# Reading an antibody interface with ThiS

ThiS is a small bacterial sulfur carrier protein involved in thiamine biosynthesis. The site considered here consists mostly of loops and helices, with charged side chains interspersed among hydrophobic ones.

Target sequence: MNKGKSMKINLNNKEVSMAGESFSVRELLNLMHFTFPMIVVKINSRLVKKEDYERVFIGDGDNVEAIHLISGG

Starting antibody Fv: VH: EVQLLESGPELVRLGASVKVSCKASGYDITRYIMYWVKQSHGKSLEWIGYINSRFDKISYNQKFKGKATLTVDKSSSTAFMHLNSLTSEDSAVYYCARSDRSGRVLVAMAYWGQGTSVTVSS VL: DIVMTQAAPSVPVTPGESVSISCRSSKSLVFWDGKDVLYWFLQRPGQSPQLLIYRASNRASGVPDRFSGSGSGTAFTLRISKVEAEDVGVYYCMQDVDESLTFGGGTKLDVK

Here is the predicted structure of the unmutated complex.
Amino acid sequence: MNKGKSMKINLNNKEVSMAGESFSVRELLNLMHFTFPMIVVKINSRLVKKEDYERVFIGDGDNVEAIHLISGG
Amino acid sequence: EVQLLESGPELVRLGASVKVSCKASGYDITRYIMYWVKQSHGKSLEWIGYINSRFDKISYNQKFKGKATLTVDKSSSTAFMHLNSLTSEDSAVYYCARSDRSGRVLVAMAYWGQGTSVTVSS
Amino acid sequence: DIVMTQAAPSVPVTPGESVSISCRSSKSLVFWDGKDVLYWFLQRPGQSPQLLIYRASNRASGVPDRFSGSGSGTAFTLRISKVEAEDVGVYYCMQDVDESLTFGGGTKLDVK
């Protein structure tokens, strides 16, 4: 019974519910306002290159890390 | 039903330009990637580029940068490919092709137009 | 660019027999998700290309199960069992692992 599609992911160790069956990485970053130039994205512990953000998709049950890289002195 | 209807054959002169259209029907043109492919007579297929109009992302095969320009008119649901400075090497059939999704998997070039023949004459 | 090589430009076959078509890539086609991004297309005479196989082994919708894909990394095979007269045409492999899509040179299936 499919009454409204949603998915749940773990985003930075917090459960997030979203409408839809999947999103590209680019879509997720836009929806979460993660637009910083120094961001690292991993899905299920695998690094996603920036050039792949529009063609790698996040789905139900994925573990996603989207982390700002902070340069320190 | 997904259909891609390309514009009719073109006979053009050396040095001129041509604009090939690909009218998409049966879906929202902004939800899928549109690819363009060249096939010279008796030869293999070459990828020209794609346009993902949802993200305004255009990617070109390096060989066709400066030769081809890809656009989408969302209101008419039509993709276009403009070829400039035509030479005899540009004579070919040009296809548009649409992506598909199978779950989390992008499927490139799942649906194809019928092709547009471009003949460059001196 | 990743070079896609189909060593046989044509393969003759008699209807009812099986045939295999090979494709090799100059680099691994394994994508981020551990799967090979390899496609097979058929272009029948006078027609547009038609997608047969994606991700090395998945049949596209409506494609008969006599078509099967196998292989990984840099070596791939399309197998056509019980070839029918309508299977005549040129078969192309293609890769899209790095957004620089390249096709093989094609293999013509010459059905009697």

All structures and binding verdicts here are predictions from modeling, not measurements. Numbering runs sequentially along each chain. Antibody residues are marked VH or VL, and unmarked residues belong to ThiS. Each mutant is built on and compared with the reference, the best design so far.

## CDR-H3 and the light-chain loops

Problem. VH Arg101 hydrogen-bonds to Ser22 and packs against Phe57. What happens with leucine in its place?

Solution. Predicted binding hardly changes, and the reference stays. Leucine keeps the Phe57 contact but loses the hydrogen bond. Elsewhere, VH Arg104 and VL Trp32 lose bonds to the target backbone while VH Leu106 gains packing on Arg55, so the changes may offset one another.

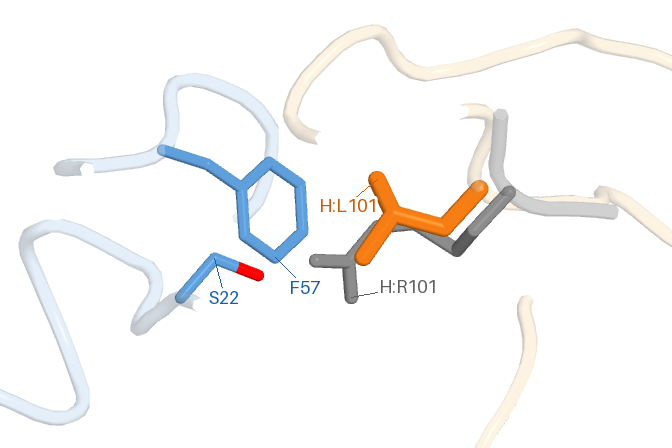
Leucine in place of VH Arg101 near Ser22 and Phe57, with the old side chain gray, the new one orange and target residues blue. Only one of the repeated predictions is pictured each time, with dashes for its possible hydrogen bonds; the text counts only contacts that most of the models share.

Problem. VL Phe31 rests against Asp52, Arg55 and Val56. What does threonine do here?

Solution. It is expected to hurt and is dropped. The mutant cannot be placed confidently on the target. A small polar side chain probably fails to cover the surface that the ring covers.

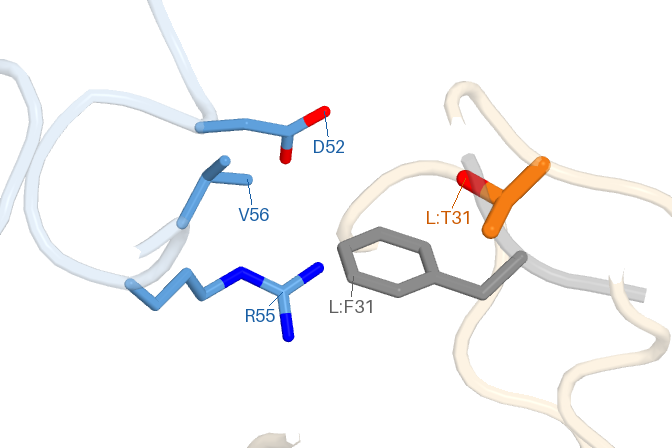
Threonine in place of VL Phe31, with Asp52, Arg55 and Val56.

Problem. VL Leu101, in CDR-L3, has no consistent contact with ThiS. How does tyrosine compare?

Solution. Tyrosine comes out ahead in the prediction and enters the reference. It makes no consistent contact either, but VH Leu106 now packs against Arg55, while VH Arg104 loses its bond to the Asp60 backbone. The benefit may be indirect, though these contacts do not explain it.

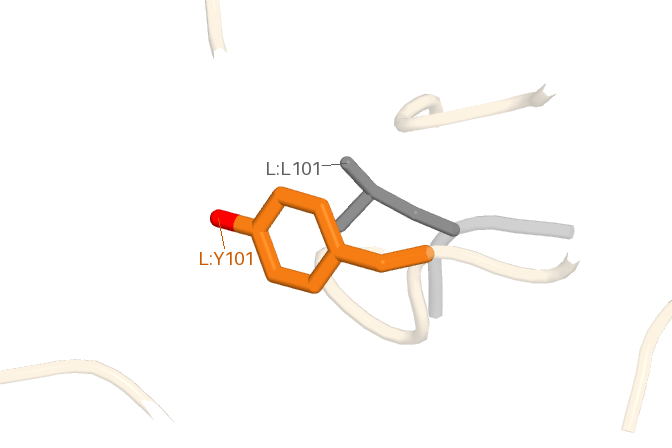
Tyrosine in place of VL Leu101, with no target residue close enough to draw.

Problem. What about asparagine in place of VL Phe31, the ring against Asp52, Arg55 and Val56?

Solution. This is predicted to impair binding severely, so phenylalanine stays. No reliable pose emerges. An amide can form hydrogen bonds, but it seems a poor substitute for a broad nonpolar face.

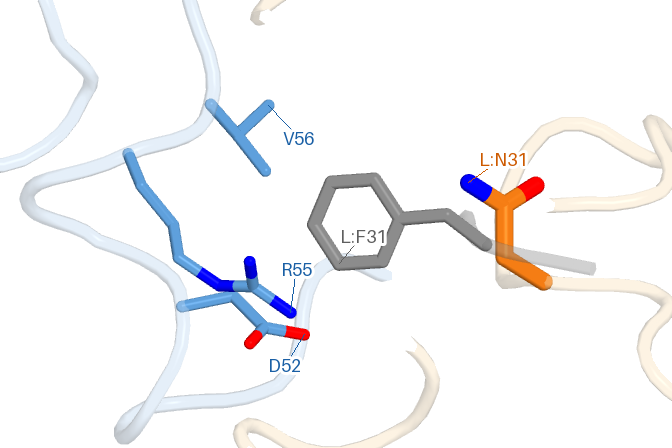
Asparagine in place of VL Phe31, with Asp52, Arg55 and Val56.

## The rim near Glu54, Arg46 and Arg55

Problem. VH Asn52 only grazes Glu54. What follows from glycine in its place?

Solution. The mutant falls behind in the prediction and is discarded. Glycine also grazes Glu54, but VH Phe55 stops packing there and VL Glu99 leaves Arg55. VH Arg101 trades its Ser22 bond for a salt bridge with Glu27. The asparagine may help hold CDR-H2 in shape, whereas glycine adds flexibility.

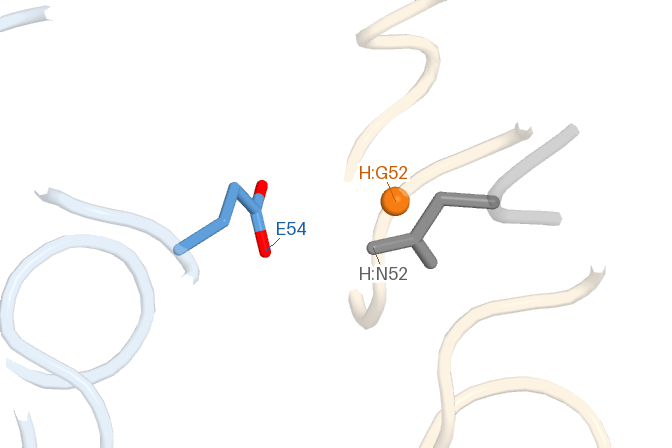
Glycine in place of VH Asn52, beside Glu54.

Problem. VH Arg31 has no regular target contact, VL Gly34 brushes Arg46, and VL Asp98 brushes Arg55. What is the effect of aspartate in place of the first two and glutamate in place of the third?

Solution. The combination is predicted to be harmful and is not kept. VL Asp34 forms a salt bridge with Arg46, while VH Asp31 merely skims Met1 and VL Glu98 skims Arg55. However, VL Trp32 loses its packing on Val48 and its bond to the Leu47 backbone. That disturbance may outweigh the new bridge, but no single mutation can be blamed from this mutant alone.

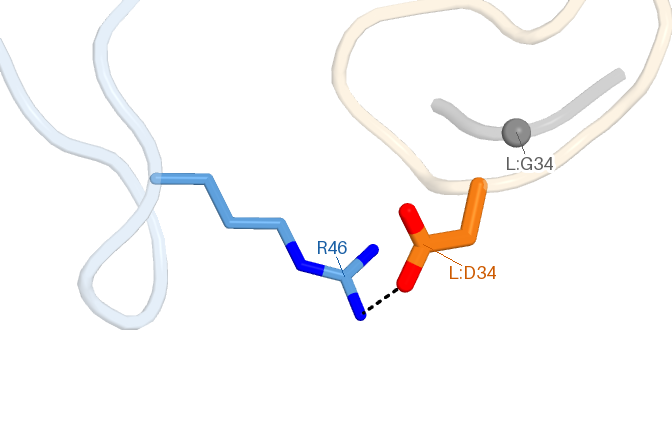
Aspartate in place of VL Gly34, beside Arg46.

Problem. How does glutamate fare alone in place of VL Asp98, which lies at the edge of Arg55?

Solution. It is expected to hurt, and aspartate remains. The longer acid gains no grip on Arg55, and VL Trp32 again loses its Leu47 bond. This mutation could therefore account for some of the preceding decline.

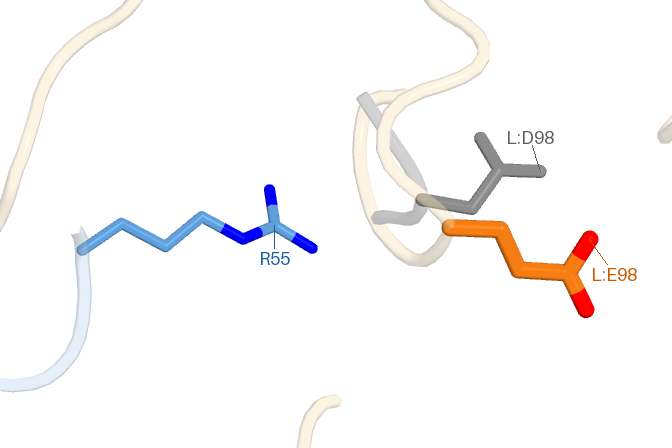
Glutamate in place of VL Asp98, beside Arg55.

Problem. VH Arg54 packs against Glu27 and forms a salt bridge with it, while VL Asp98 hardly reaches Arg55. What do isoleucine and glycine, respectively, do in their places?

Solution. Together they are predicted to be harmless, leaving the reference unchanged. Both new residues make only glancing contact, and VH Leu106 loses its Arg55 packing. The Glu27 bridge may be worth little, as exposed ion pairs often are, or the glycine may compensate.

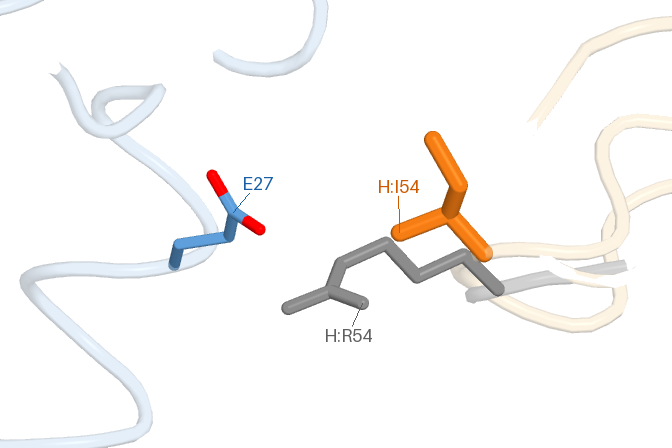
Isoleucine in place of VH Arg54, beside Glu27.

## The heavy-chain loops and the Val56 patch

Problem. VH Lys57 forms a salt bridge with Glu54, and VH Leu106 packs against Arg55 and Phe57. What results from arginine in place of the lysine and isoleucine in place of the leucine?

Solution. The pair is predicted to improve binding, and both mutations join the reference. Each residue keeps the same partners. Arginine's broader charged group or isoleucine's branching might fit better, but the contacts cannot say which.

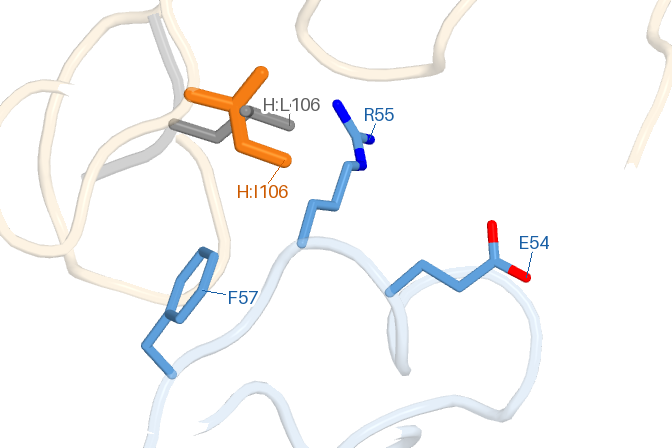
Isoleucine in place of VH Leu106, with Glu54, Arg55 and Phe57.

Problem. VH Phe55 lies against Arg26, Glu27 and Glu54. How does tyrosine perform there?

Solution. The prediction is about level, so phenylalanine is retained. Tyrosine preserves the packing and adds a hydrogen bond to Ser24. That bond may do little more than replace one the hydroxyl would make with water.

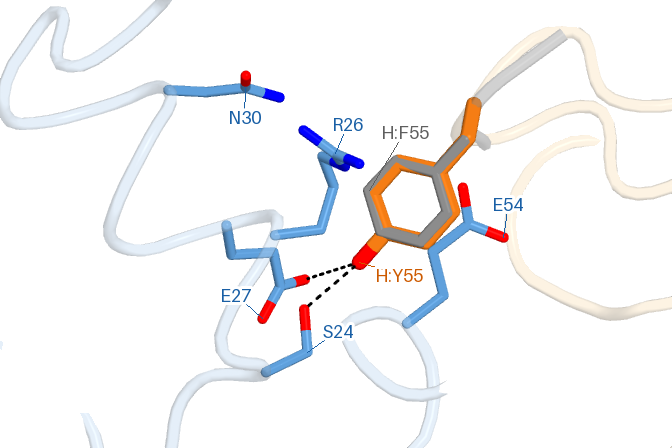
Tyrosine in place of VH Phe55, with Ser24, Arg26, Glu27, Asn30 and Glu54.

Problem. VL Phe31 covers parts of Asp52, Arg55 and Val56. What happens with alanine instead?

Solution. The mutant comes out far behind in the prediction and is set aside. Its binding pose is uncertain. Alanine is nonpolar but tiny, which suggests that size matters here as well as hydrophobicity.

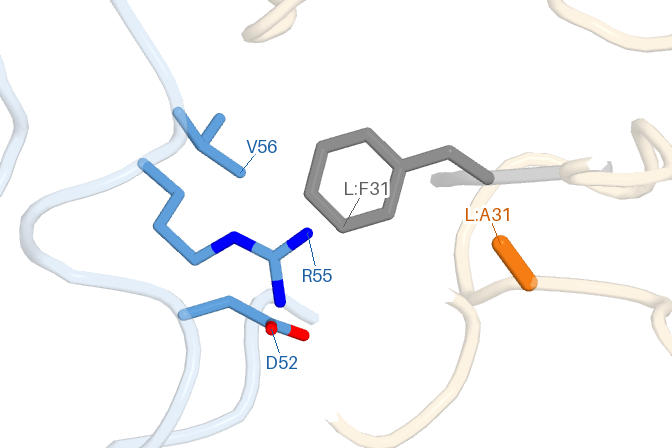
Alanine in place of VL Phe31, with Asp52, Arg55 and Val56.

Problem. VH Gly103 makes only slight contact with Ser22. What does tyrosine in its place do?

Solution. It is expected to help, and this mutant becomes the reference. The tyrosine packs against Glu21 and Ser22, and its backbone hydrogen-bonds to Ser22. VH Arg101 also gains a bond to the Ser22 backbone, and VH Arg104 packs against Ile58. The ring plausibly fills unused space and steadies CDR-H3.

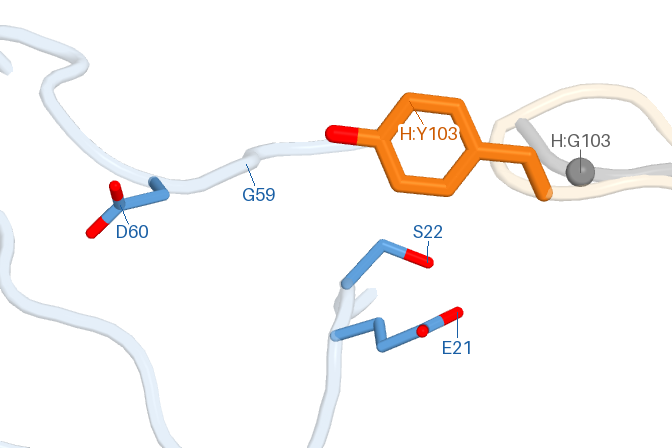
Tyrosine in place of VH Gly103, with Glu21, Ser22, Gly59 and Asp60.

Problem. What comes of serine in place of VH Phe55, whose ring touches Arg26, Glu27 and Glu54?

Solution. Serine is predicted to impair binding and is not adopted. It still touches Arg26 and hydrogen-bonds to Glu54, but gives up packing on Glu27 and Glu54. CDR-H3 also loses contacts with Ser22 and Ile58. Since tyrosine is tolerated, the aromatic surface seems more valuable than the new polar contacts.

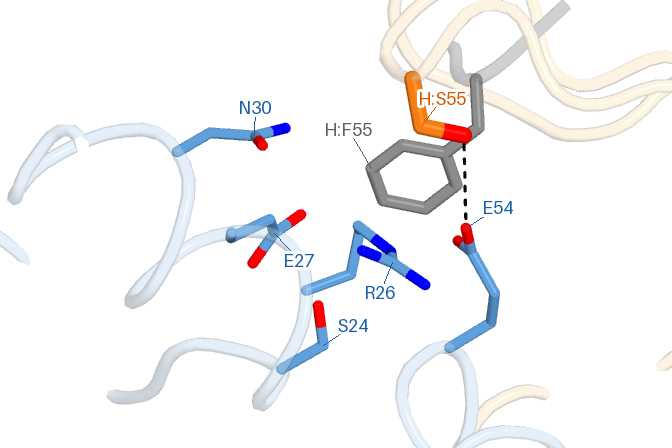
Serine in place of VH Phe55, with Ser24, Arg26, Glu27, Asn30 and Glu54.

## Charged residues across the site

Problem. VL Phe31 touches the acidic Asp52 as well as Arg55 and Val56. How does lysine fare in its place?

Solution. Lysine is predicted to be very harmful, and the reference stands. The model finds no trustworthy pose. Although lysine could in principle pair with Asp52, it would also approach Arg55, and like the other replacements it lacks a flat ring.

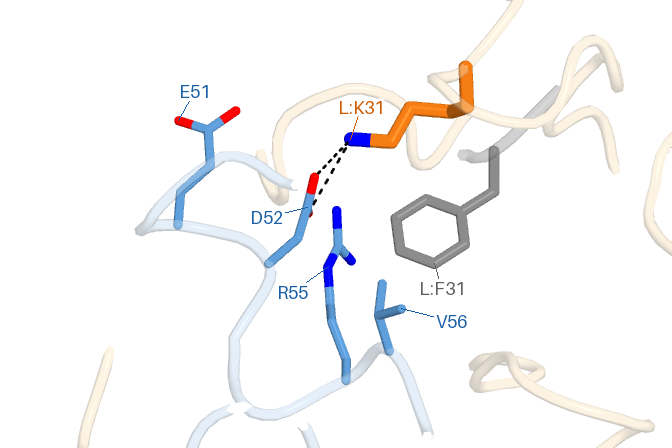
Lysine in place of VL Phe31, with Glu51, Asp52, Arg55 and Val56.

Problem. VH Arg57 pairs with Glu54. VH Arg104 pairs with Asp62, packs against Phe57 and Ile58, and bonds to the Phe57 backbone. What follows from glutamate in place of the former and alanine in place of the latter?

Solution. The pair is expected to hurt badly, and neither mutation is kept. With no dependable pose, the cause is an inference: glutamate could repel Glu54, and alanine cannot supply arginine's charge or reach. Their shares cannot be separated.

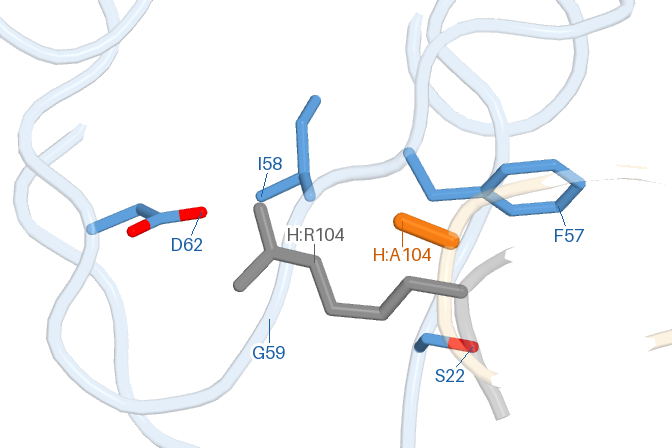
Alanine in place of VH Arg104, overlaid on the reference pose with Ser22, Phe57, Ile58, Gly59 and Asp62.

Problem. VL Gly34 sits just within reach of Arg46. What does histidine do there?

Solution. It makes no clear difference to predicted binding, so glycine stays. Histidine packs against Arg46 and hydrogen-bonds to it, but these contacts may only repay the cost of immobilizing flexible side chains.

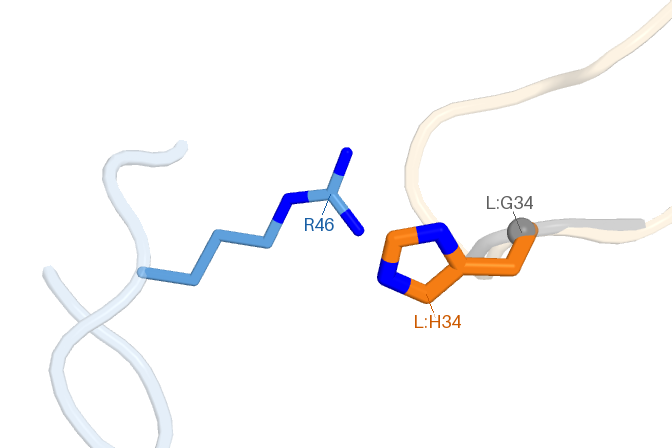
Histidine in place of VL Gly34, beside Arg46.

Problem. VL Val37 has no stable target contact. VL Asp96 holds Arg55 through a salt bridge and a backbone hydrogen bond, and VL Asp98 grazes Arg55. How do alanine, glycine and arginine, respectively, perform in their places?

Solution. The mutant comes out ahead in the prediction and becomes the reference. VL Ala37 stays clear of the target, and VL Gly96 keeps the backbone bond without the bridge. VL Arg98 packs against Glu51, forms a salt bridge with it and bonds to Arg55 through its own backbone, despite approaching the positive Lys49. Meanwhile, VH Ile33 and VH Asn52 pack against Glu54, VH Phe55 shifts from Glu54 to Asn30, and VH Arg57 loses its bridge. Reaching Glu51 would fit the poor showing of glutamate at VL position 98, but no mutation can take sole credit.

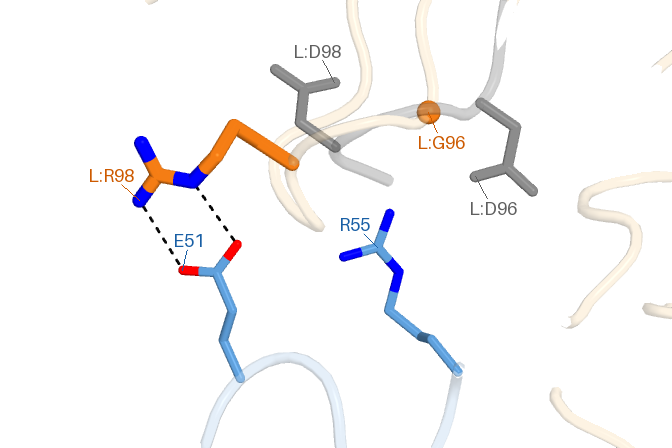
Arginine in place of VL Asp98 and glycine in place of VL Asp96, with Glu51 and Arg55.

## The assembled interface

This last reference is the best design overall, with a confidently modeled interface and predicted binding far better than at the start. It carries VH Arg57, VH Tyr103, VH Ile106, VL Ala37, VL Gly96, VL Arg98 and VL Tyr101.

Final sequence: VH: EVQLLESGPELVRLGASVKVSCKASGYDITRYIMYWVKQSHGKSLEWIGYINSRFDRISYNQKFKGKATLTVDKSSSTAFMHLNSLTSEDSAVYYCARSDRSYRVIVAMAYWGQGTSVTVSS VL: DIVMTQAAPSVPVTPGESVSISCRSSKSLVFWDGKDALYWFLQRPGQSPQLLIYRASNRASGVPDRFSGSGSGTAFTLRISKVEAEDVGVYYCMQGVRESYTFGGGTKLDVK

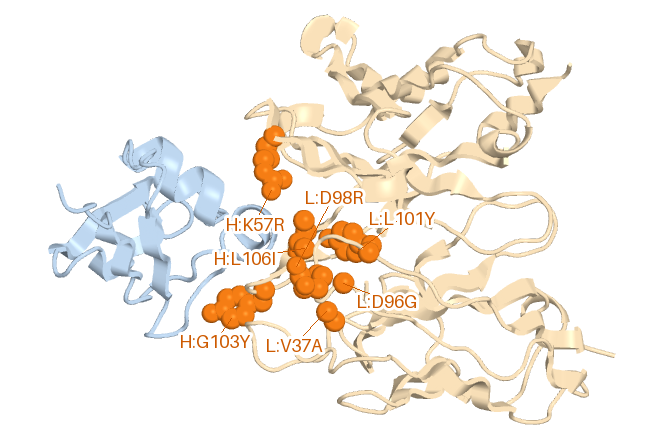
The final complex, with ThiS pale blue, the antibody pale orange and side chains that differ from the start as orange spheres.

The predictions favor aromatic rings at the main packing sites. The clearest case is VL Phe31 against Asp52, Arg55 and Val56, where every replacement tried does worse. Beside it, VL Trp32 covers Ile43, Arg46, Val48 and Val56, although it is never mutated. VH position 55 accepts phenylalanine or tyrosine against Arg26 and Glu27. Tyrosine is also favored at VL position 101, which ends up hydrogen-bonded to Arg55, and at VH position 103, although its Ser22 contacts do not persist in the final model.

Around this core, the favored design sets VH Arg104 against Asp62 and VL Arg98 against Glu51, though neither contribution is isolated. It holds Arg55 with backbone hydrogen bonds and the nonpolar VH Ile106, and Glu54 with VH Asn52.

The predictions argue against small or polar replacements for the phenylalanines, glycine at VH position 52, glutamate at VL position 98, and combining an acid at VH position 57 with removal of VH Arg104. They show no clear reward for extra polar contacts with Ser24 or Arg46.